# Designing a nanobody against Holliday junction resolvase

The target is Holliday junction resolvase: MKYVITVEGIEAAPQGSKRHIGRGIMIESCKRVKSWRDAVRVEANKVVGELIEEPVHIDLVFWFHRPKSHLNAKGELKQSAPKYPTTRNKGDIDKLCRSTLDALTLSAIADDSQVVSLQAQKYYCDKKYTIKPHSMITIQTICKGSGDE

The starting nanobody, numbered sequentially along its chain: EVQLVESGGGLVQPGGSLRLSCAASGFDIEYSYAIHWVRRAPGKGEELVARLELPGGETYYADSVKGRFTISADISKNTAYLQMNSLRVEDTAVYYCARQDFFFRGFDSISGLDHWGQGTLVTVSS

All structures and binding outcomes here are computed predictions, not measurements.

## Gly56Tyr

Q: Is Gly56Tyr an upgrade over the starting design for predicted binding?

A: Yes, a large upgrade. The starting nanobody has no reliable placement on the target. Tyr56, in CDR2, now lies against target Lys83, Tyr84, Tyr123 and Tyr124 and hydrogen-bonds to the backbone of Lys83 and Tyr124. A ring tipped with a hydroxyl probably supplies an anchor that glycine cannot. This variant becomes the running best.

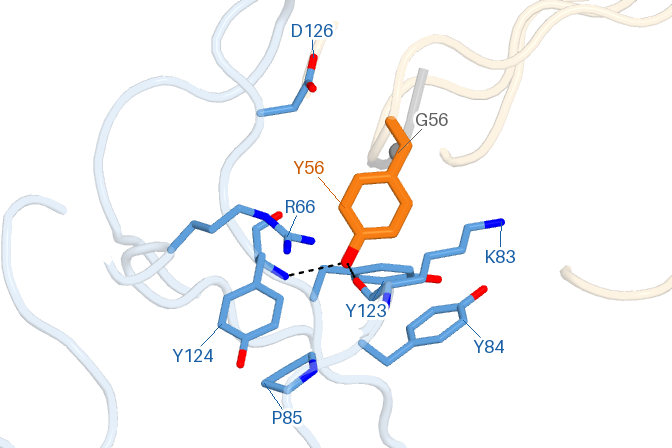
Gly56Tyr near target Lys83, Tyr84, Tyr123 and Tyr124, with the old residue gray, the new one orange and the target's residues blue. Each close-up shows one of several predicted models, with close polar atoms joined by dashes; the text follows the consensus of the predictions, so the two can differ.

## Leu52Trp/Leu54Tyr/Tyr56Trp/Phe103Ser

Q: How does Leu52Trp/Leu54Tyr/Tyr56Trp/Phe103Ser compare with the running best in predicted affinity?

A: It falls far short, with no dependable binding mode. Previously, binder Leu52 and Leu54 rest on target Tyr129, and CDR3's Phe103 on target His57. Bulkier rings may crowd CDR2 and undo Tyr56's hydrogen bonds, but no single change can be blamed.

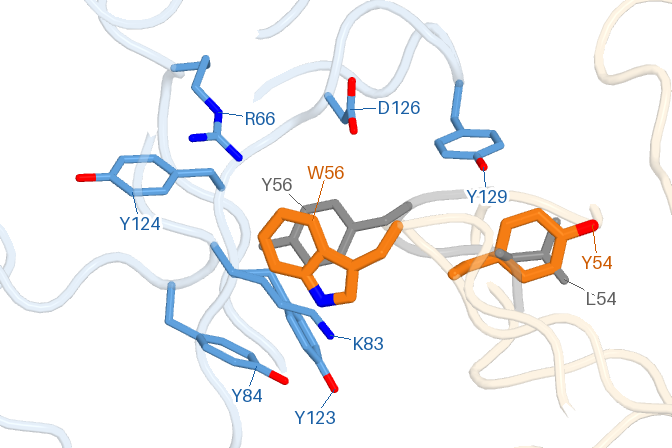
Tyr56Trp and Leu54Tyr near target Lys83, Tyr123 and Tyr129.

## Tyr56Pro/Arg105Pro/Phe107Arg/Asp108Pro

Q: Would Tyr56Pro/Arg105Pro/Phe107Arg/Asp108Pro be a step backward?

A: Yes, modelled binding worsens sharply and the placement becomes uncertain. The binder gives up both Tyr56 and CDR3's Arg105, which hydrogen-bonds to target Tyr84, Gln121 and Tyr123. Binder Phe107 and Asp108 have no lasting contacts to lose, though the prolines could also distort the loops.

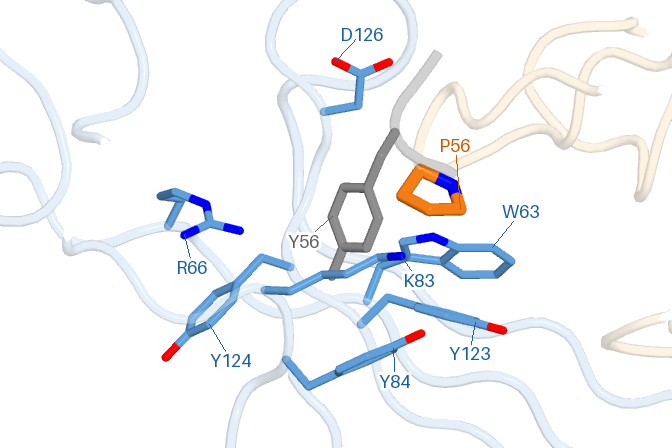
Tyr56Pro near target Lys83, Tyr84 and Tyr123.

## Tyr31Phe/Tyr33Ala/Tyr56Asn/Gly57Ser

Q: After Tyr31Phe/Tyr33Ala/Tyr56Asn/Gly57Ser, does predicted binding go down?

A: Yes, a long way, and no clear complex forms. In CDR1, phenylalanine lacks the hydroxyl for Tyr31's hydrogen bond to target Glu8, while in CDR2 asparagine lacks Tyr56's broad ring. Either loss could matter. Binder Tyr33 and Gly57 only graze the target beforehand.

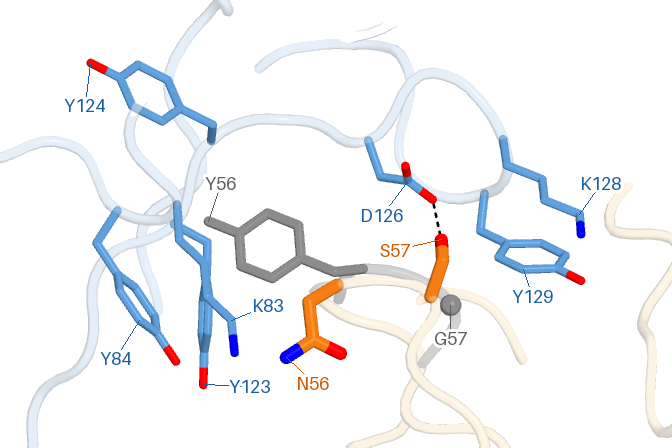
Tyr56Asn and Gly57Ser near target Lys83, Tyr124 and Tyr129.

## Glu30Tyr/Tyr33Phe/Glu58Asp/Asp101Gln

Q: Would dropping Glu30Tyr/Tyr33Phe/Glu58Asp/Asp101Gln mean missing a better binder?

A: No, predicted binding declines steeply, leaving no trustworthy pose. In the running best, binder Glu58 and Asp101 form salt bridges with target Lys83 and Lys2, respectively. Shortening one acid and neutralizing the other may cost more than changing the lightly engaged CDR1 residues.

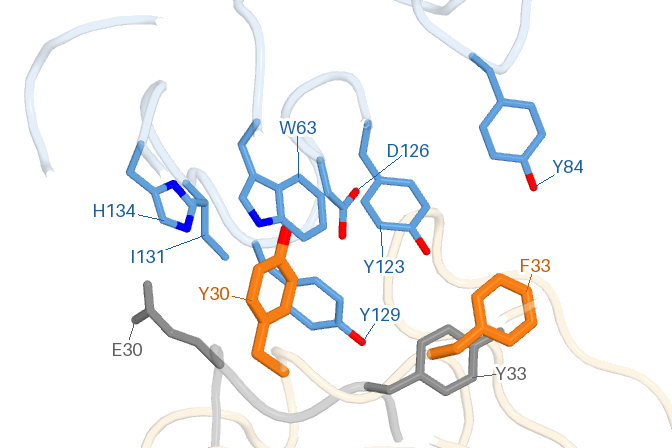
Glu30Tyr and Tyr33Phe near target Tyr123, Tyr129 and His134.

## Glu30Arg/Phe104Asn/Gly106Thr/Ser109Gly

Q: Is Glu30Arg/Phe104Asn/Gly106Thr/Ser109Gly an upgrade over the running best?

A: Yes, it is a predicted upgrade, and all these changes carry forward. Binder position 30 goes from brushing target Tyr129 and His134 to brushing Tyr129 and Thr130. The changed CDR3 residues make no consistent contact before or after.

Elsewhere, binder Ala73 gains packing on target Tyr129, and binder Phe103 on target Asp59 and Gln140. Binder Arg99 also escapes the like charge of target Lys2. The benefit may therefore be indirect, and it cannot be assigned to one change.

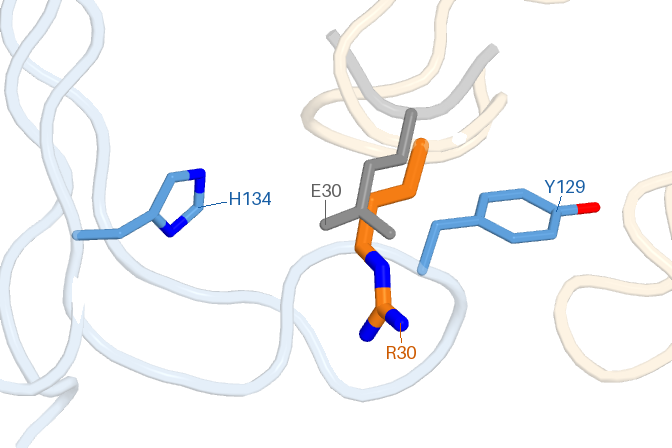
Glu30Arg near target Tyr129 and His134.

## Tyr56Val/Gly57Met/Phe103Leu/Arg105Tyr

Q: How does Tyr56Val/Gly57Met/Phe103Leu/Arg105Tyr compare with the running best?

A: Its computed affinity falls far short, and its position on the target is unresolved. Valine cannot reproduce Tyr56's side-chain hydrogen bonding, and tyrosine cannot keep the salt bridge that binder Arg105 now makes with target Asp59. The other changes may add to the damage.

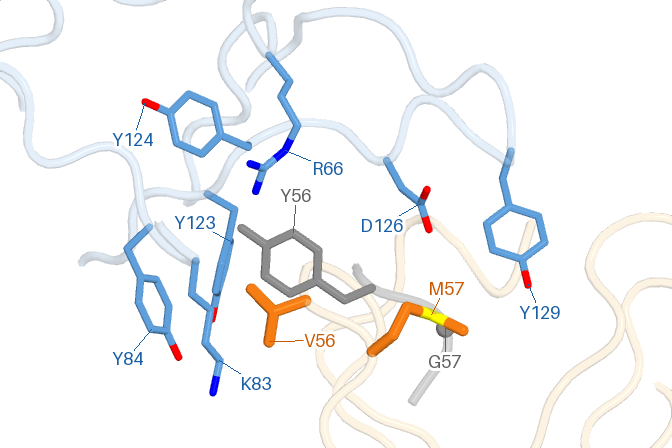
Tyr56Val and Gly57Met near target Tyr123, Asp126 and Tyr129.

## Gly57Pro

Q: Would Gly57Pro be a step backward for this binder?

A: Yes, predicted binding worsens greatly. Gly57 only skims target Lys128 and Tyr129, whereas proline presses against Asp126 and Tyr129. However, neighbouring binder Tyr56 loses its hydrogen bond to target Lys83 and its packing on Tyr84. The rigid proline probably shifts CDR2, gaining local contact at the anchor's expense.

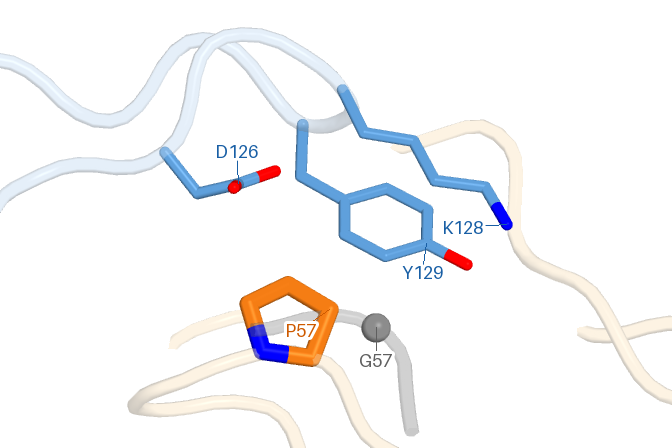
Gly57Pro near target Asp126, Lys128 and Tyr129.

## Arg30Tyr/Pro55Ser/Tyr56Glu/Arg105Lys

Q: Does modelled binding go down after Arg30Tyr/Pro55Ser/Tyr56Glu/Arg105Lys?

A: Yes, it drops heavily, with no convincing pose. Binder Pro55 and Tyr56 both lean on target Tyr123 beforehand, and their polar replacements probably suit that aromatic surface less well. Lys105 keeps the charge that pairs with target Asp59, but has a shorter reach. These effects cannot be separated here.

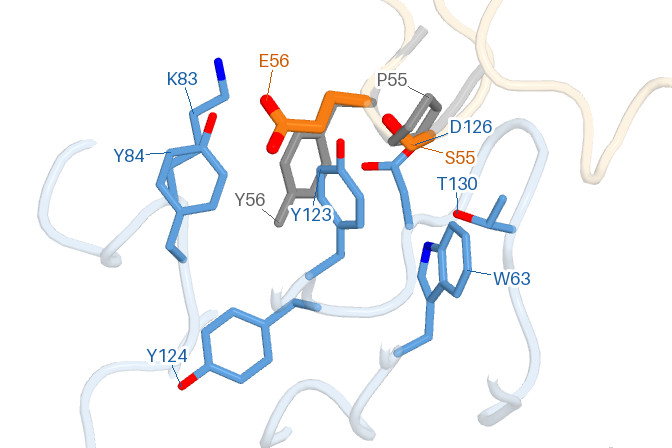
Tyr56Glu and Pro55Ser, laid onto the earlier design's pose, near target Tyr84, Tyr123 and Thr130.

## Glu58Tyr

Q: Would leaving out Glu58Tyr mean missing a better binder?

A: No, expected binding declines. In CDR2, Glu58's salt bridge with target Lys83 gives way to simple packing against that lysine, and binder Pro55 loses its backbone hydrogen bond to target Thr130. The lysine seems better served here by an opposite charge than by a ring.

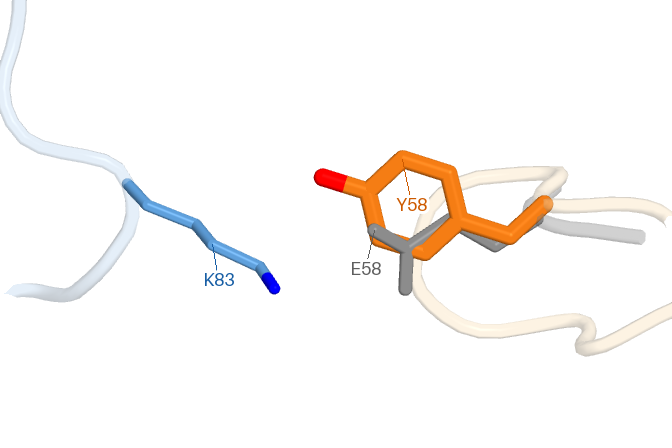
Glu58Tyr beside target Lys83.

## Gly57Val

Q: Is Gly57Val an upgrade for predicted binding?

A: No, it is a large downgrade, and the nanobody no longer settles in a clear position. Glycine's faint contact with target Lys128 and Tyr129 does not explain this. Since proline also fares badly, the loop probably needs glycine's small size or backbone freedom.

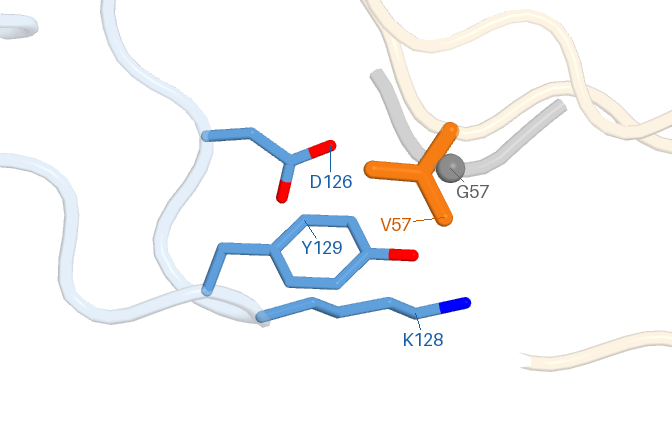
Gly57Val near target Asp126, Lys128 and Tyr129.

## Leu52Ile/Leu54Ile/Tyr56Ile/Gly112Ser

Q: How does Leu52Ile/Leu54Ile/Tyr56Ile/Gly112Ser compare in modelled affinity?

A: It falls far short of the running best. Binder Ile52 and Ile54 hardly reach target Tyr129, where the leucines sat firmly. Ile56 still meets target Tyr84 and Tyr123 but loses the hydrogen bonds to the target's backbone. Binder position 112 remains without regular contact, so a looser CDR2 grip is the likely cause.

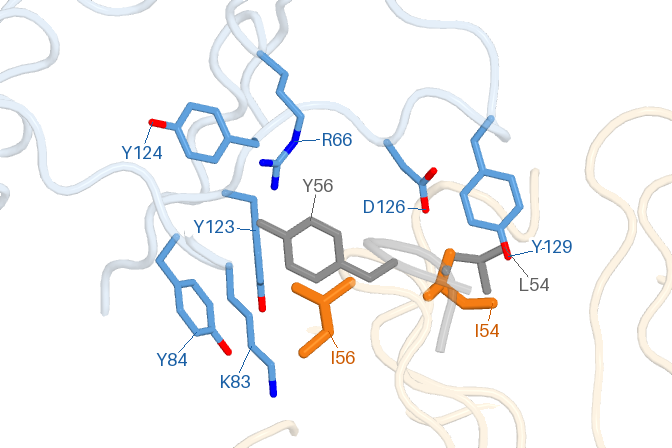
Tyr56Ile and Leu54Ile near target Tyr84, Tyr123 and Tyr129.

## Phe103Pro

Q: Would Phe103Pro be a step backward?

A: Yes, computed binding is much worse, with no reliable pose. In CDR3, Phe103 lies across target His57, Asp59, Thr138 and Gln140, and its backbone hydrogen-bonds to target Gln119. Proline removes the aromatic ring and also restricts the backbone, which may force the loop out of its binding shape.

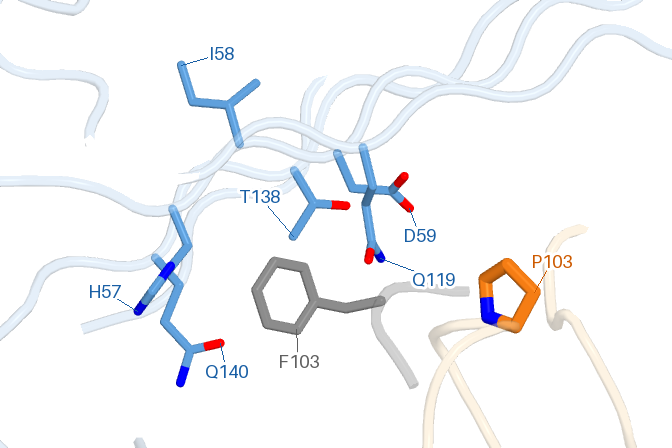
Phe103Pro, laid onto the earlier design's pose, near target His57, Asp59 and Gln119.

## Tyr56Asp

Q: After Tyr56Asp, does predicted binding go down?

A: Yes, it goes down. Asp56 gains a salt bridge with target Lys83 and still touches Tyr123, but loses the hydrogen bonds to the target's backbone and the packing on Tyr84, Tyr124 and Asp126. Binder Phe102 also leaves target Tyr123. The charge pair, even with new contacts between binder Pro55 and target Trp63, appears to compensate only partly.

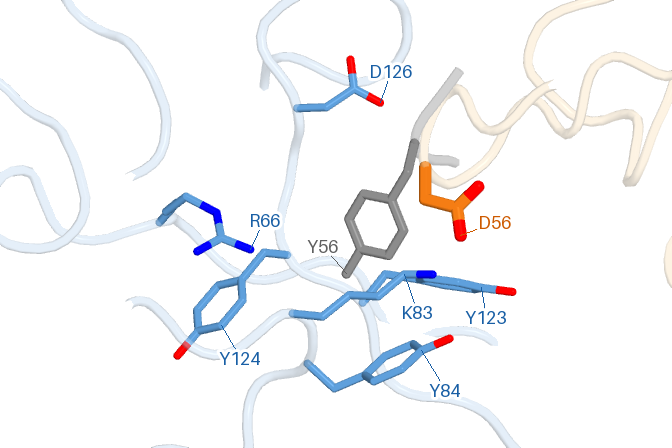
Tyr56Asp near target Lys83, Tyr84 and Tyr123.

## Phe103Tyr

Q: Would dropping Phe103Tyr mean missing a better binder?

A: No, it is predicted to bind about the same, so the running best keeps Phe103. Tyrosine retains only the packing on target His57. This suggests that phenylalanine's other contacts, including the backbone hydrogen bond to target Gln119, contribute little.

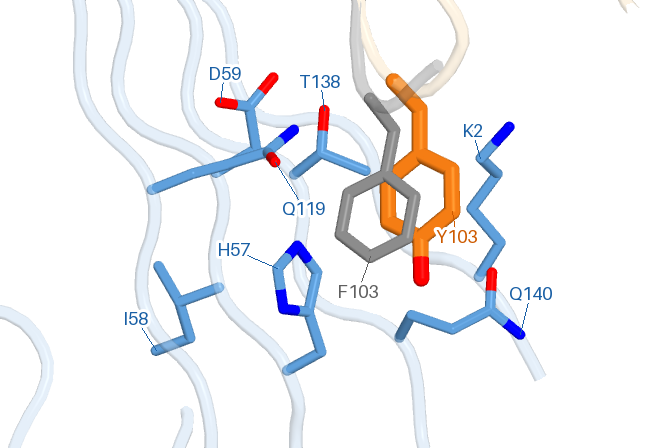
Phe103Tyr near target His57, Asp59 and Gln140.

## Tyr56Phe/Asp101Lys/Phe102Leu/Phe103Met

Q: Is Tyr56Phe/Asp101Lys/Phe102Leu/Phe103Met an upgrade over the running best?

A: No, it is a severe predicted downgrade with an uncertain binding mode. Phe56 lacks tyrosine's hydroxyl, and Lys101 reverses the charge that pairs with target Lys2. Leu102 replaces a ring nestled against target Val61, Trp63, Tyr123 and Met136. Each is a plausible cost, but none is isolated.

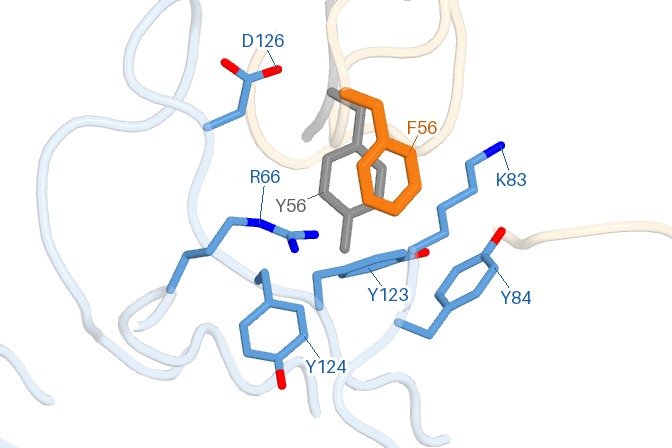
Tyr56Phe near target Lys83, Tyr123 and Tyr124.

## Leu54Trp/Pro55Asp/Asp101Asn/Phe103Leu

Q: How does Leu54Trp/Pro55Asp/Asp101Asn/Phe103Leu compare in expected affinity?

A: It falls far below the running best and finds no dependable placement. Added bulk at binder position 54 and charge at 55 may disturb their packing on target Tyr129 and Tyr123, respectively. Neutral Asn101 also cannot keep the salt bridge to target Lys2.

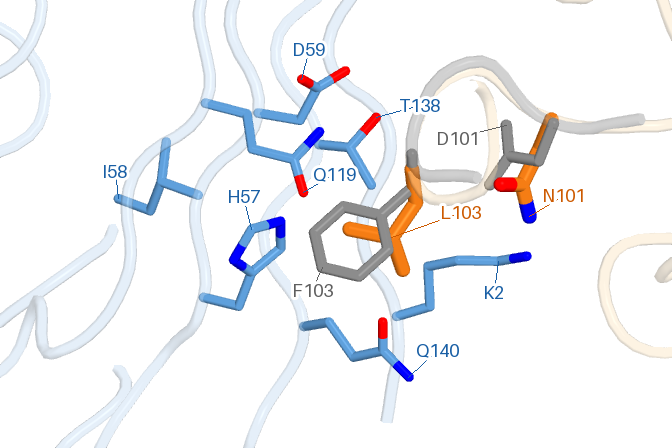
Phe103Leu and Asp101Asn near target Lys2, His57 and Asp59.

## Phe103Val

Q: Would Phe103Val be a step backward for this binder?

A: No, it is a predicted step forward and becomes the running best. Valine keeps only the packing on target Asp59, while binder Arg30 gains a hydrogen bond to the backbone of target Thr130. Binder Pro55 loses its bond to that threonine, binder Ala73 leaves target Tyr129, and binder Arg99 again nears target Lys2. These mixed contacts do not clearly explain the gain, though a compact side chain may let CDR3 sit more comfortably.

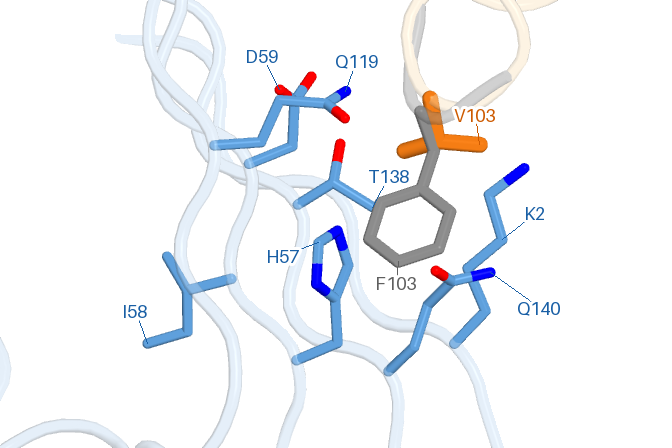
Phe103Val near target His57, Asp59 and Gln119.

## What this target wants from a binder

The best design overall carries Glu30Arg/Gly56Tyr/Phe103Val/Phe104Asn/Gly106Thr/Ser109Gly. It is predicted to bind far better than the start, with moderate confidence in its interface.

Its sequence: EVQLVESGGGLVQPGGSLRLSCAASGFDIRYSYAIHWVRRAPGKGEELVARLELPYGETYYADSVKGRFTISADISKNTAYLQMNSLRVEDTAVYYCARQDFVNRTFDGISGLDHWGQGTLVTVSS

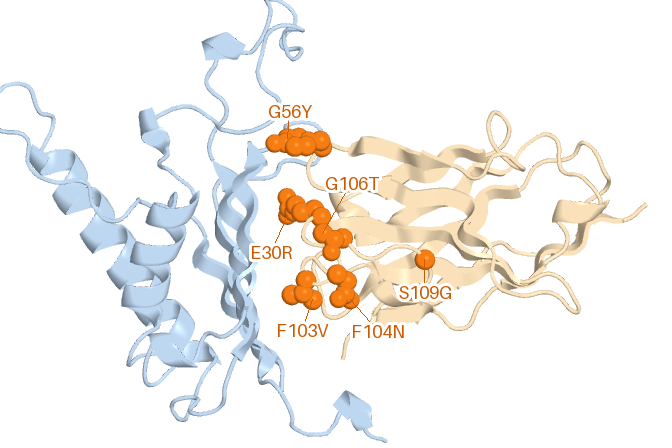
The final complex, with the target pale blue, the binder pale orange and side chains that differ from the start as orange spheres.

In CDR2, the predictions favor tyrosine at 56, which combines packing around target Tyr84 and Tyr123 with hydrogen bonds to the backbone of Lys83 and Tyr124. They also favor glycine at 57 and glutamate at 58, opposite target Lys83. In CDR3, valine does best among the residues tried at 103. Single changes support each of these preferences.

Other preferences rest on modelled contacts and combined changes, so they are less certain. Binder Leu54 and Pro55 offer nonpolar surfaces to target Tyr129 and Tyr123, and binder Phe102 covers the hydrophobic patch around target Trp63. Binder Asp101 and Arg105 supply opposite charges for target Lys2 and Asp59.

The predictions argue against replacing binder Tyr56, putting proline or valine at 57, placing proline at 103, or removing the charges that form salt bridges.